User: What surface of the target, a cold shock protein, does this nanobody cover?

Target: MPTGKVKFFNQDKGFGFITPESGGPDVFVHVSSLEYGDALKEGQSVSYDLGQDRKTGKSKAENVRSL

Starting nanobody: EVQLVESGGGLVQPGGSLRLSCAASGRNTKFAAMAWYRQAPGKGRELVAGINFDGGTKYADSVKGRFTISRDNAKNTLYLQMNSLRPEDTAVYYCAATKEYDSDPLDFEESDMQYWGQGTLVTVSS

A model of the two together, with the target as the first chain:
Amino acid sequence: MPTGKVKFFNQDKGFGFITPESGGPDVFVHVSSLEYGDALKEGQSVSYDLGQDRKTGKSKAENVRSL
Amino acid sequence: EVQLVESGGGLVQPGGSLRLSCAASGRNTKFAAMAWYRQAPGKGRELVAGINFDGGTKYADSVKGRFTISRDNAKNTLYLQMNSLRPEDTAVYYCAATKEYDSDPLDFEESDMQYWGQGTLVTVSS
């Protein structure tokens, strides 16, 4: 189960990035993918499912949950 | 859990207007996209209008200039204003939403929608 720490989250624009615990590139997260609430805090630990943007193929986080 | 509940359907004469509402409830109602679909008797379900998180909209050609999609994020409600209604607009209208965010504009594929309301009937008849 992927986990990581929130690198930043811009509440006004509704997106941020997660630094994966396992290493590798930062993972995009959109506010629509949060299981609860409407924001994340920098440094917050999260778990998520790894998905892909259908147009770009880049990784994105889905079903994001606070740990 | 997400629930979508449509309202505002009814019987209206040709040339009339109706406003449909879709109230959303759940743990996170910040959807990446929402849309209205409709299904006439004996037909497949088709897109009527969609709106994405950034406010971009798409309309079926058959409703352009007559229907307007909008949403009120404070009330978690999606709207469809239907003007100049025609008998061929008769259908069950469904509210749909997805949390799947893509970087390009959505084409509002029915298979991408995760949540559906139960539908509200609109009948346009003299």
């Amino acid at each position: 189960m992927p986990t990581g720490k929130v690198k930043f989250f811009n509440q006004d624009k509704g997106f941020g990035f997660i630094t994966p615990e396992s290493g590798g590139p930062d993972v995009f997260v959109h506010v629509s993918s949060l299981e609860y609430g409407d924001a994340l805090k920098e440094g917050q630990s999260v778990s998520y499912d790894l998905g892909q943007d259908r147009k770009t193929g880049k990784s994105k986080a889905e079903n994001v949950r606070s740990l | 859990e997400v629930q979508l509940v449509e309202s505002g359907g009814g019987l209206v004469q040709p040339g009339g207007s109706l406003r449909l509402s879709c109230a959303a409830s759940g743990r996170n109602t910040k959807f990446a996209a929402m849309a209205w679909y409709r299904q006439a008797p004996g037909k497949g379900r088709e897109l009527v209008a969609g709106i994405n998180f950034d406010g971009g909209t798409k309309y079926a050609d058959s409703v352009k200039g007559r229907f307007t999609i909008s949403r009120d994020n404070a009330k978690n409600t999606l709207y469809l204003q239907m003007n100049s209604l025609r008998p061929e607009d008769t259908a069950v209208y469904y509210c749909a939403a997805t949390k799947e965010y893509d970087s390009d504009p959505l084409d509002f594929e029915e298979s991408d929608m995760q949540y559906w309301g139960q539908g509200t009937l609109v009948t346009v008849s003299s």

Expert: The modelled site includes a short target helix, Val31 to Ser33, strands carrying Gly14, Phe28, His30, Asp53 and Lys60, and neighbouring loops. The starting nanobody, however, has no reliable placement on the target. All structures and binding effects here are computed by a structure prediction model, not measured in a laboratory. Numbering is sequential along each chain.

User: What does F53L, in the binder's CDR2 loop, do?

Expert: The predicted effect is negative. Leucine keeps the position hydrophobic but removes the aromatic ring. Neither version is placed reliably, so contacts cannot explain the decline, and the substitution is dropped.

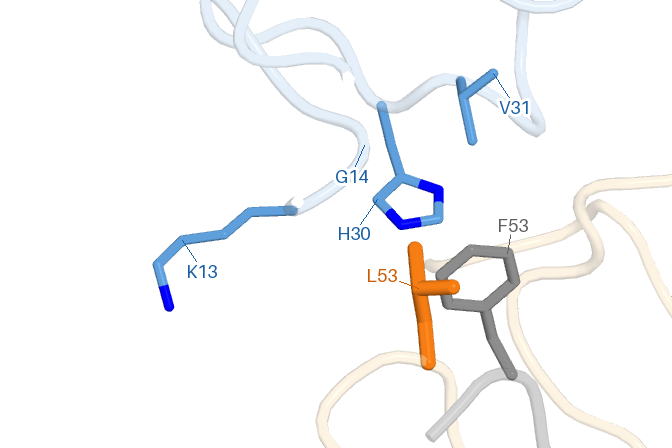
F53L, with the old side chain gray, the new one orange, and target Lys13, Gly14, His30 and Val31 blue. The close-ups each come from a single predicted structure, whose polar contacts are dashed; the description keeps to bonds found in a majority of the models.

User: What about K99R, E100R and D102T in CDR3?

Expert: Expected affinity is about the same as at the start. The loop loses two acidic side chains and becomes more positive, yet its placement stays uncertain. The starting sequence is kept.

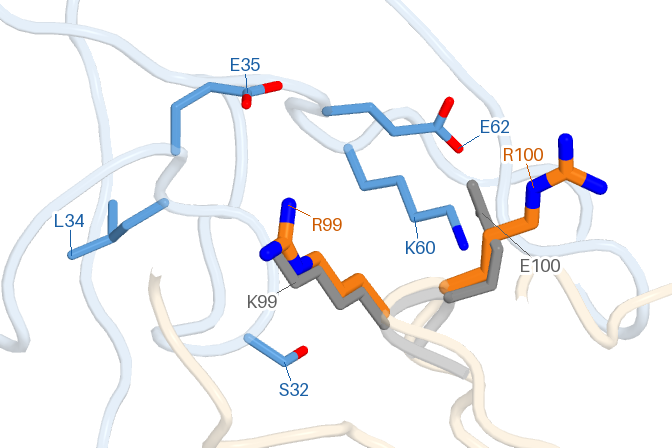
K99R and E100R with target Ser32, Leu34, Glu35, Lys60 and Glu62.

User: And R27F, F53Q and S103H?

Expert: The modelled interface deteriorates. CDR1 trades a charge for a ring, CDR2 a ring for an amide, and CDR3 a small hydroxyl side chain for a bulkier imidazole. There are no dependable contacts to interpret, and none of these is retained.

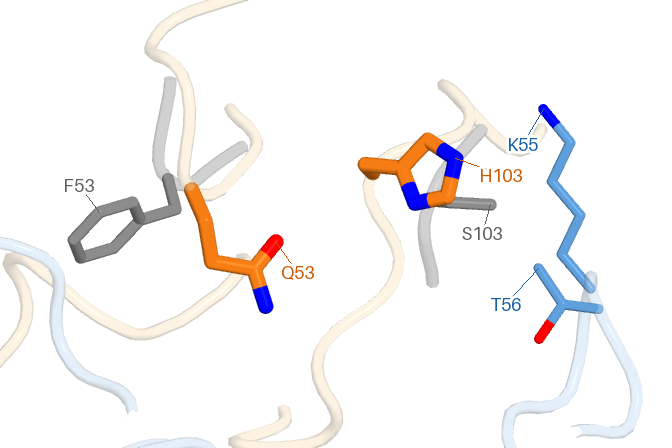
S103H and F53Q with target Lys55 and Thr56, the old binder laid onto the new pose.

User: How does a design with R27M, A32Y and D112Q fare?

Expert: It is expected to reduce affinity relative to the start. CDR1 loses a positive charge and gains a large ring, while CDR3 loses a negative charge. The binding geometry stays unresolved, as does the cause.

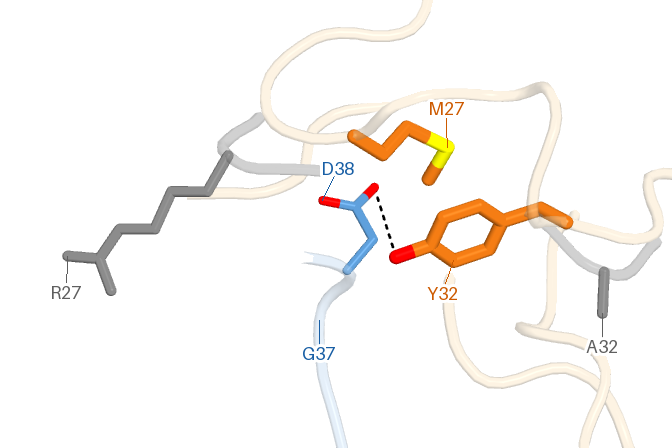
R27M and A32Y with target Gly37 and Asp38, the old binder superimposed on the new pose.

User: What happens with Y101F in CDR3?

Expert: This is predicted to diminish binding. Only a hydroxyl is removed, which may mean a polar group is useful here, though neither model reliably shows a partner for it.

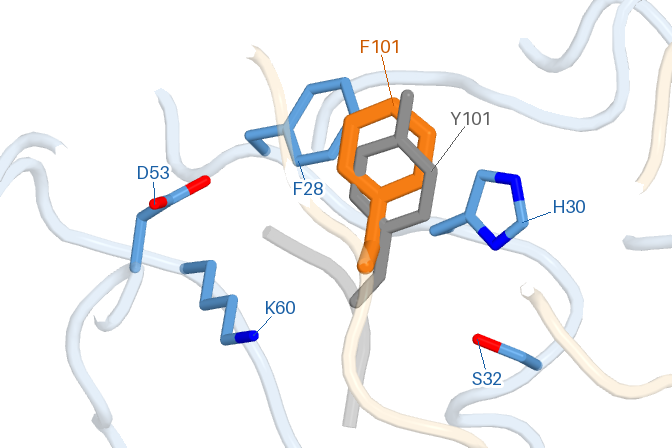
Y101F with target Phe28, His30, Ser32, Asp53 and Lys60.

User: And R27Y alone?

Expert: Its predicted effect is negative. An aromatic ring replaces a flexible, charged side chain in CDR1, and the placement is too uncertain to say why that hurts. The starting nanobody remains the best design so far.

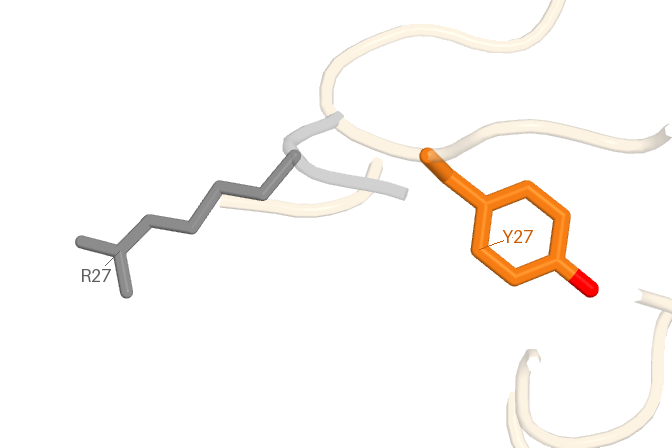
R27Y, with the old binder laid onto the new pose and no target residue close enough to draw.

User: What does Y101N do?

Expert: The modelled interface improves, making this the best design so far. The nanobody now takes a defined position, with its Asn101 resting against target His30 and hydrogen bonding to target Ser32, Ser33 and Lys60. A compact amide can both donate and accept hydrogen bonds, and probably fits this polar spot better than the ring of tyrosine or phenylalanine. Y101N is carried forward.

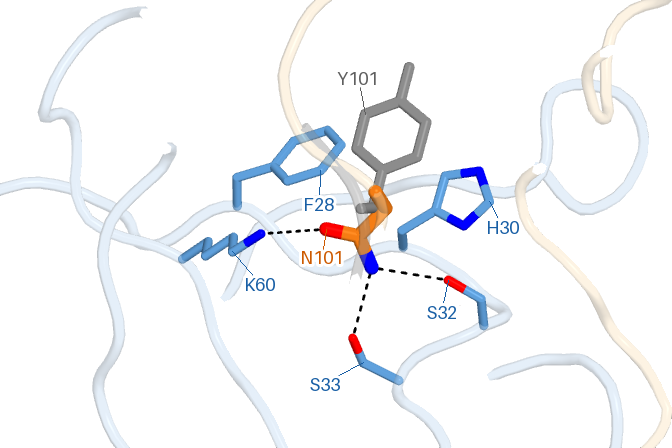
Y101N with target Phe28, His30, Ser32, Ser33 and Lys60.

User: What if K99R is added?

Expert: Predicted binding is essentially unchanged. Either residue lies against target Ser32 and hydrogen bonds to it through the binder's backbone, which may explain the tolerance. Elsewhere, binder Arg27 stops leaning on target Tyr36. The binder keeps Lys99.

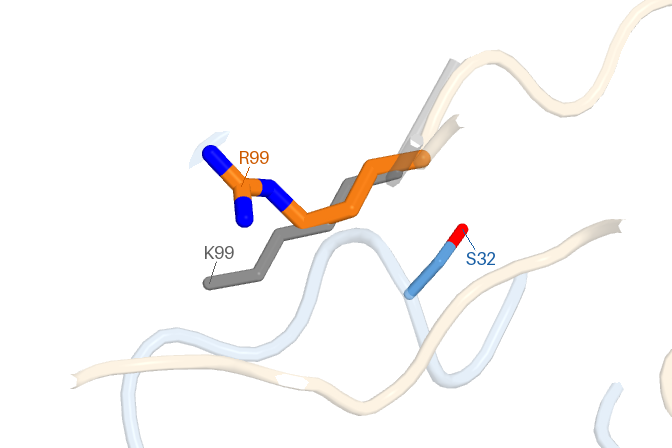
K99R with target Ser32.

User: How about K30N, F53Q and D107E?

Expert: They are expected to reduce affinity sharply. In the best design so far, binder Lys30 in CDR1 lies along target Val31 and Asp38 and hydrogen bonds to the Gly37 backbone. Binder Phe53 covers target Lys13, Gly14, His30 and Val31, while binder Asp107 in CDR3 only grazes target Lys55. With the substitutions, the defined placement disappears. Shortening the lysine or losing the ring could be responsible, but neither is isolated.

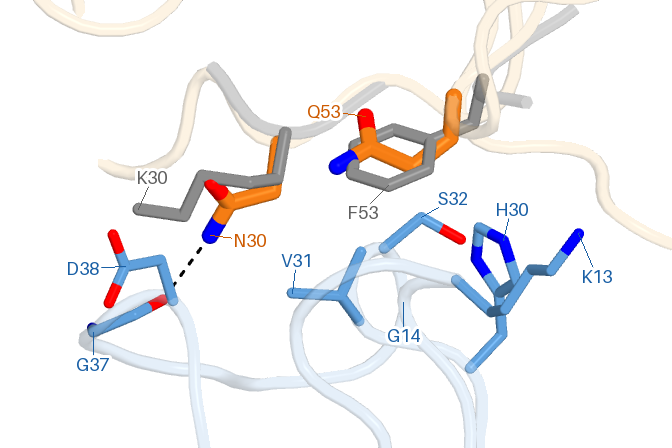
K30N and F53Q with target Lys13, Gly14, His30, Val31, Gly37 and Asp38.

User: And R27Y, K30R and F53S?

Expert: The predicted effect is strongly negative. Binder Arg27's hydrogen bond to target Tyr36 and the contacts of binder Lys30 and Phe53 give way to an uncertain arrangement. Serine is too small to cover the same surface as phenylalanine, a plausible cause, although the other substitutions may contribute.

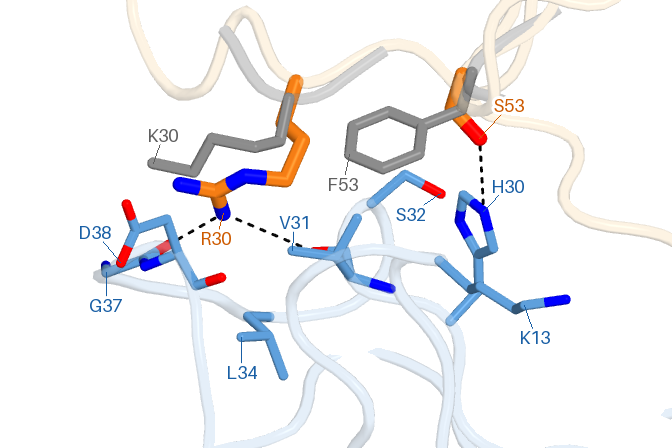
K30R and F53S with target Lys13, His30, Val31, Gly37 and Asp38.

User: What comes of A32T, N101P and D112Y?

Expert: The modelled interface deteriorates greatly, leaving no trustworthy placement. Beforehand, binder Ala32 skims target His30 and Ser32, and binder Asp112 forms a salt bridge with target Arg54. Threonine adds bulk, tyrosine removes the charge, and proline restricts the backbone while removing the hydrogen-bonding amide of binder Asn101. Their separate costs are unknown.

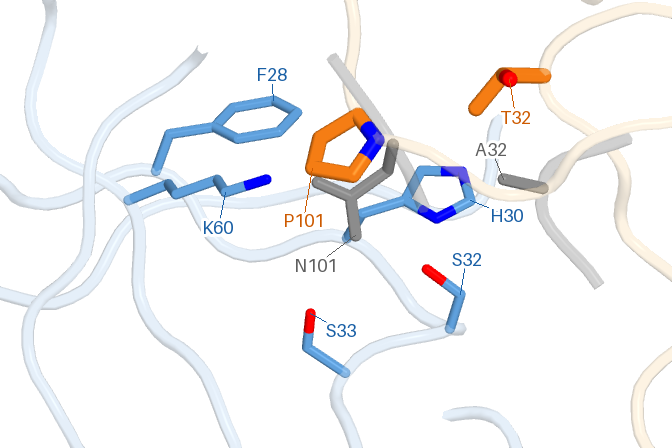
N101P and A32T with target Phe28, His30, Ser32, Ser33 and Lys60.

User: What about N101K by itself?

Expert: It is predicted to diminish binding. The asparagine's hydrogen bonds to target Ser32, Ser33 and Lys60 go, and the nanobody no longer settles in a clear position. Lysine is longer, cannot accept hydrogen bonds when charged, and would bring positive charge toward target Lys60. That suggests polarity alone is insufficient here.

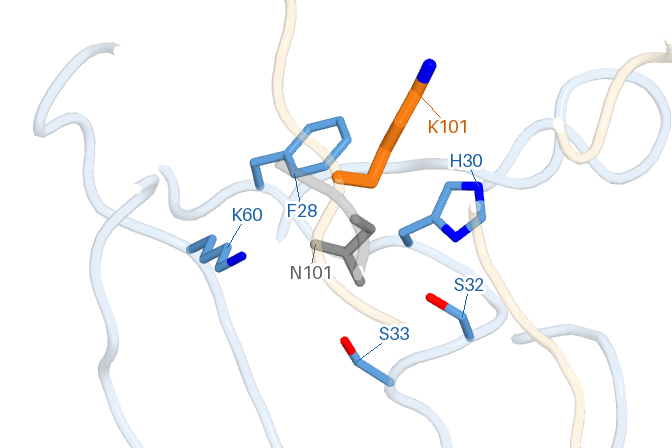
N101K with target Phe28, His30, Ser32, Ser33 and Lys60.

User: And D102W, next door?

Expert: This is expected to reduce affinity. Binder Asp102 forms salt bridges with target Arg54 and Lys60 and hydrogen bonds to the Arg54 backbone, though it also presses against the like-charged target Asp53. Tryptophan leaves the placement unresolved, perhaps because its large ring fits poorly among these charges. The design with Y101N alone is still the best so far.

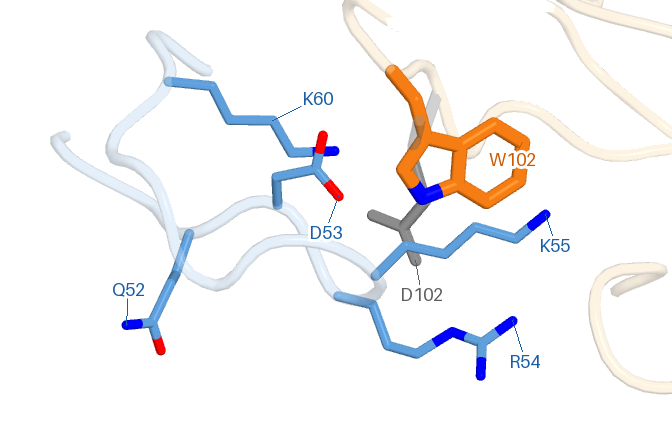
D102W with target Gln52, Asp53, Arg54, Lys55 and Lys60.

User: How does R27S compare?

Expert: The predicted effect is neutral. Binder Arg27 rests on target Tyr36 and hydrogen bonds to it, whereas serine makes no consistent target contact. That interaction therefore seems dispensable, but the substitution brings no gain and is not kept.

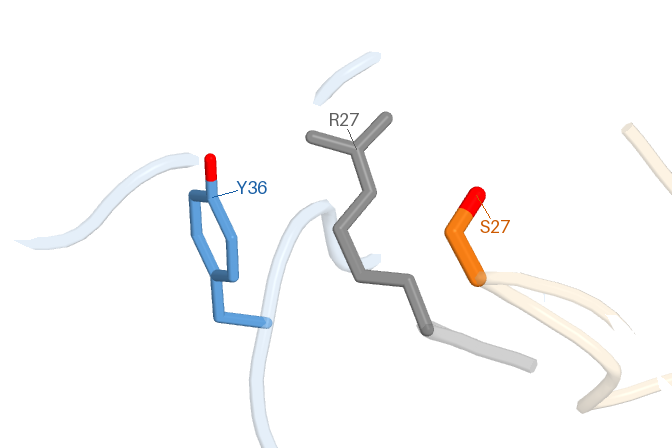
R27S with target Tyr36.

User: What do R27H, F53Y and D107T do together?

Expert: The modelled interface holds roughly steady. Binder His27 still meets target Tyr36, without the hydrogen bond. Binder Tyr53 covers target Lys13, Gly14, His30 and Val31 as phenylalanine does, and binder Thr107, like the aspartate, only brushes target Lys55. The preserved packing probably explains the similarity, and the best design so far stands.

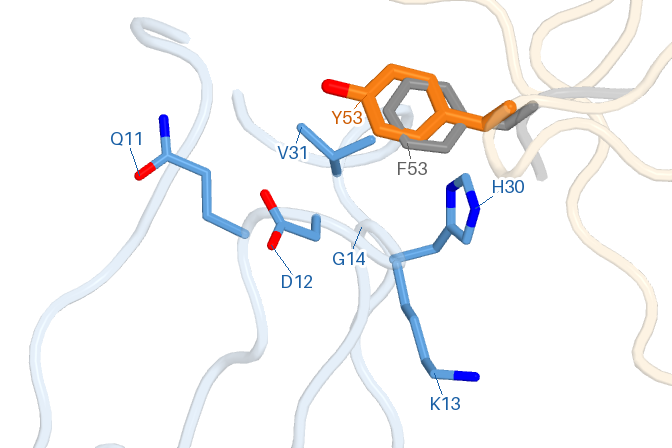
F53Y with target Gln11, Asp12, Lys13, Gly14, His30 and Val31.

User: And F53H?

Expert: The predicted effect is negative. Phenylalanine's fit against target Lys13, Gly14, His30 and Val31 gives way to an uncertain placement. Histidine is aromatic but smaller and more polar. Taken with the leucine result, this suggests the patch prefers a broad, largely nonpolar ring.

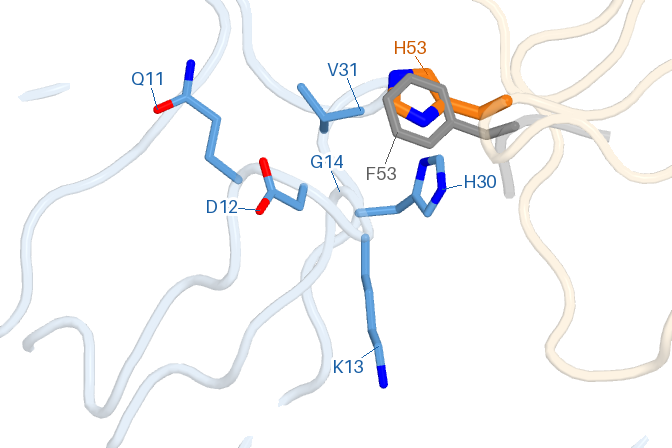
F53H with target Gln11, Asp12, Lys13, Gly14, His30 and Val31.

User: What about F53Y, D102S and P105R?

Expert: They are predicted to boost binding substantially, and all are carried forward in the new best design so far. Binder Tyr53 keeps the phenylalanine's contacts. Binder Ser102 gives up the aspartate's salt bridges, but hydrogen bonds to target Asp53 and sits against target Lys55. Binder Pro105 in CDR3 only grazes that lysine, and its arginine replacement has no lasting target contact.

Elsewhere, binder Asp54 now meets target Lys13, binder Ser103 meets target Phe28, and the backbone of binder Asn101 hydrogen bonds to target Lys60, while binder Arg27 no longer rests on target Tyr36. Replacing repulsion at target Asp53 with a hydrogen bond is a plausible explanation, but no single substitution can be credited.

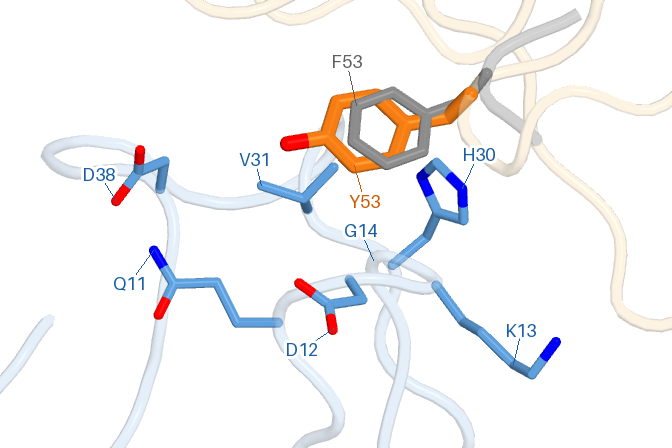
F53Y with target Gln11, Asp12, Lys13, Gly14, His30, Val31 and Asp38.

User: What does S102T do to that design?

Expert: The modelled interface deteriorates. Threonine keeps serine's hydrogen bond to target Asp53 and its contact with target Lys55, but neighbouring binder Asn101 loses a hydrogen bond to target Lys60. The extra methyl group may nudge the loop out of position. Serine stays.

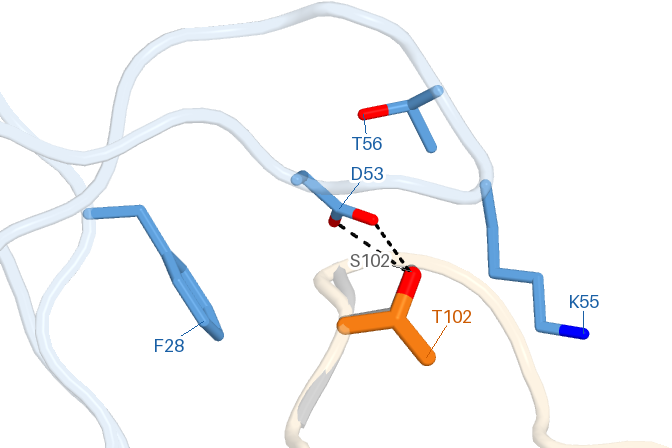
S102T with target Phe28, Asp53, Lys55 and Thr56.

User: Which design is best overall?

Expert: The one carrying F53Y, Y101N, D102S and P105R. Together these are expected to enhance affinity greatly over the start, although the predicted interface is only moderately confident.

Final nanobody: EVQLVESGGGLVQPGGSLRLSCAASGRNTKFAAMAWYRQAPGKGRELVAGINYDGGTKYADSVKGRFTISRDNAKNTLYLQMNSLRPEDTAVYYCAATKENSSDRLDFEESDMQYWGQGTLVTVSS

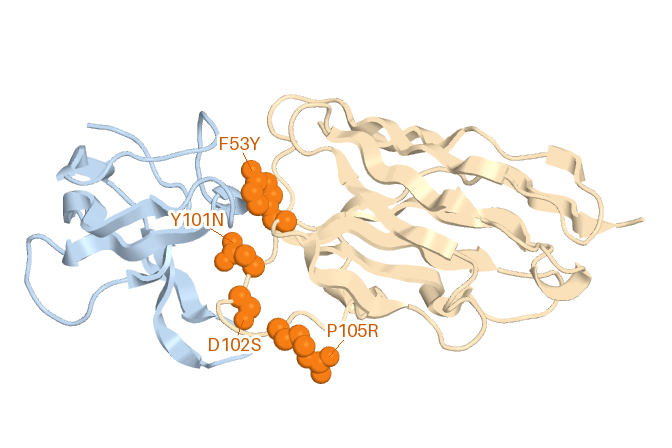
The final complex, with the target pale blue, the binder pale orange and side chains that differ from the start as orange spheres.

User: So what does this target want from a binder?

Expert: The predictions favor compact polar side chains in CDR3. Asparagine at binder position 101 has the clearest support, linking target Ser32, Ser33 and Lys60. Serines at binder positions 102 and 103 hydrogen bond to target Asp53. Around them, acidic side chains form salt bridges, binder Glu100 with target Arg54 and Lys60 and binder Asp107 with target Lys55, though neither is varied alone.

In CDR2, the predictions favor phenylalanine or tyrosine at position 53, covering target Lys13, Gly14, His30 and Val31. In CDR1, Asn28 and Lys30 hydrogen bond to the target backbone at Leu34 and Gly37 respectively, with their individual importance untested. Binder position 27 tolerates serine, and position 99 takes lysine or arginine.

The predictions argue against aromatic rings or lysine at binder position 101, tryptophan or even threonine in place of a serine-sized side chain at 102, and leucine or histidine at 53. Proline at 101, glutamine or serine at 53, and replacements for binder Lys30 also look risky, although they appear only alongside other substitutions.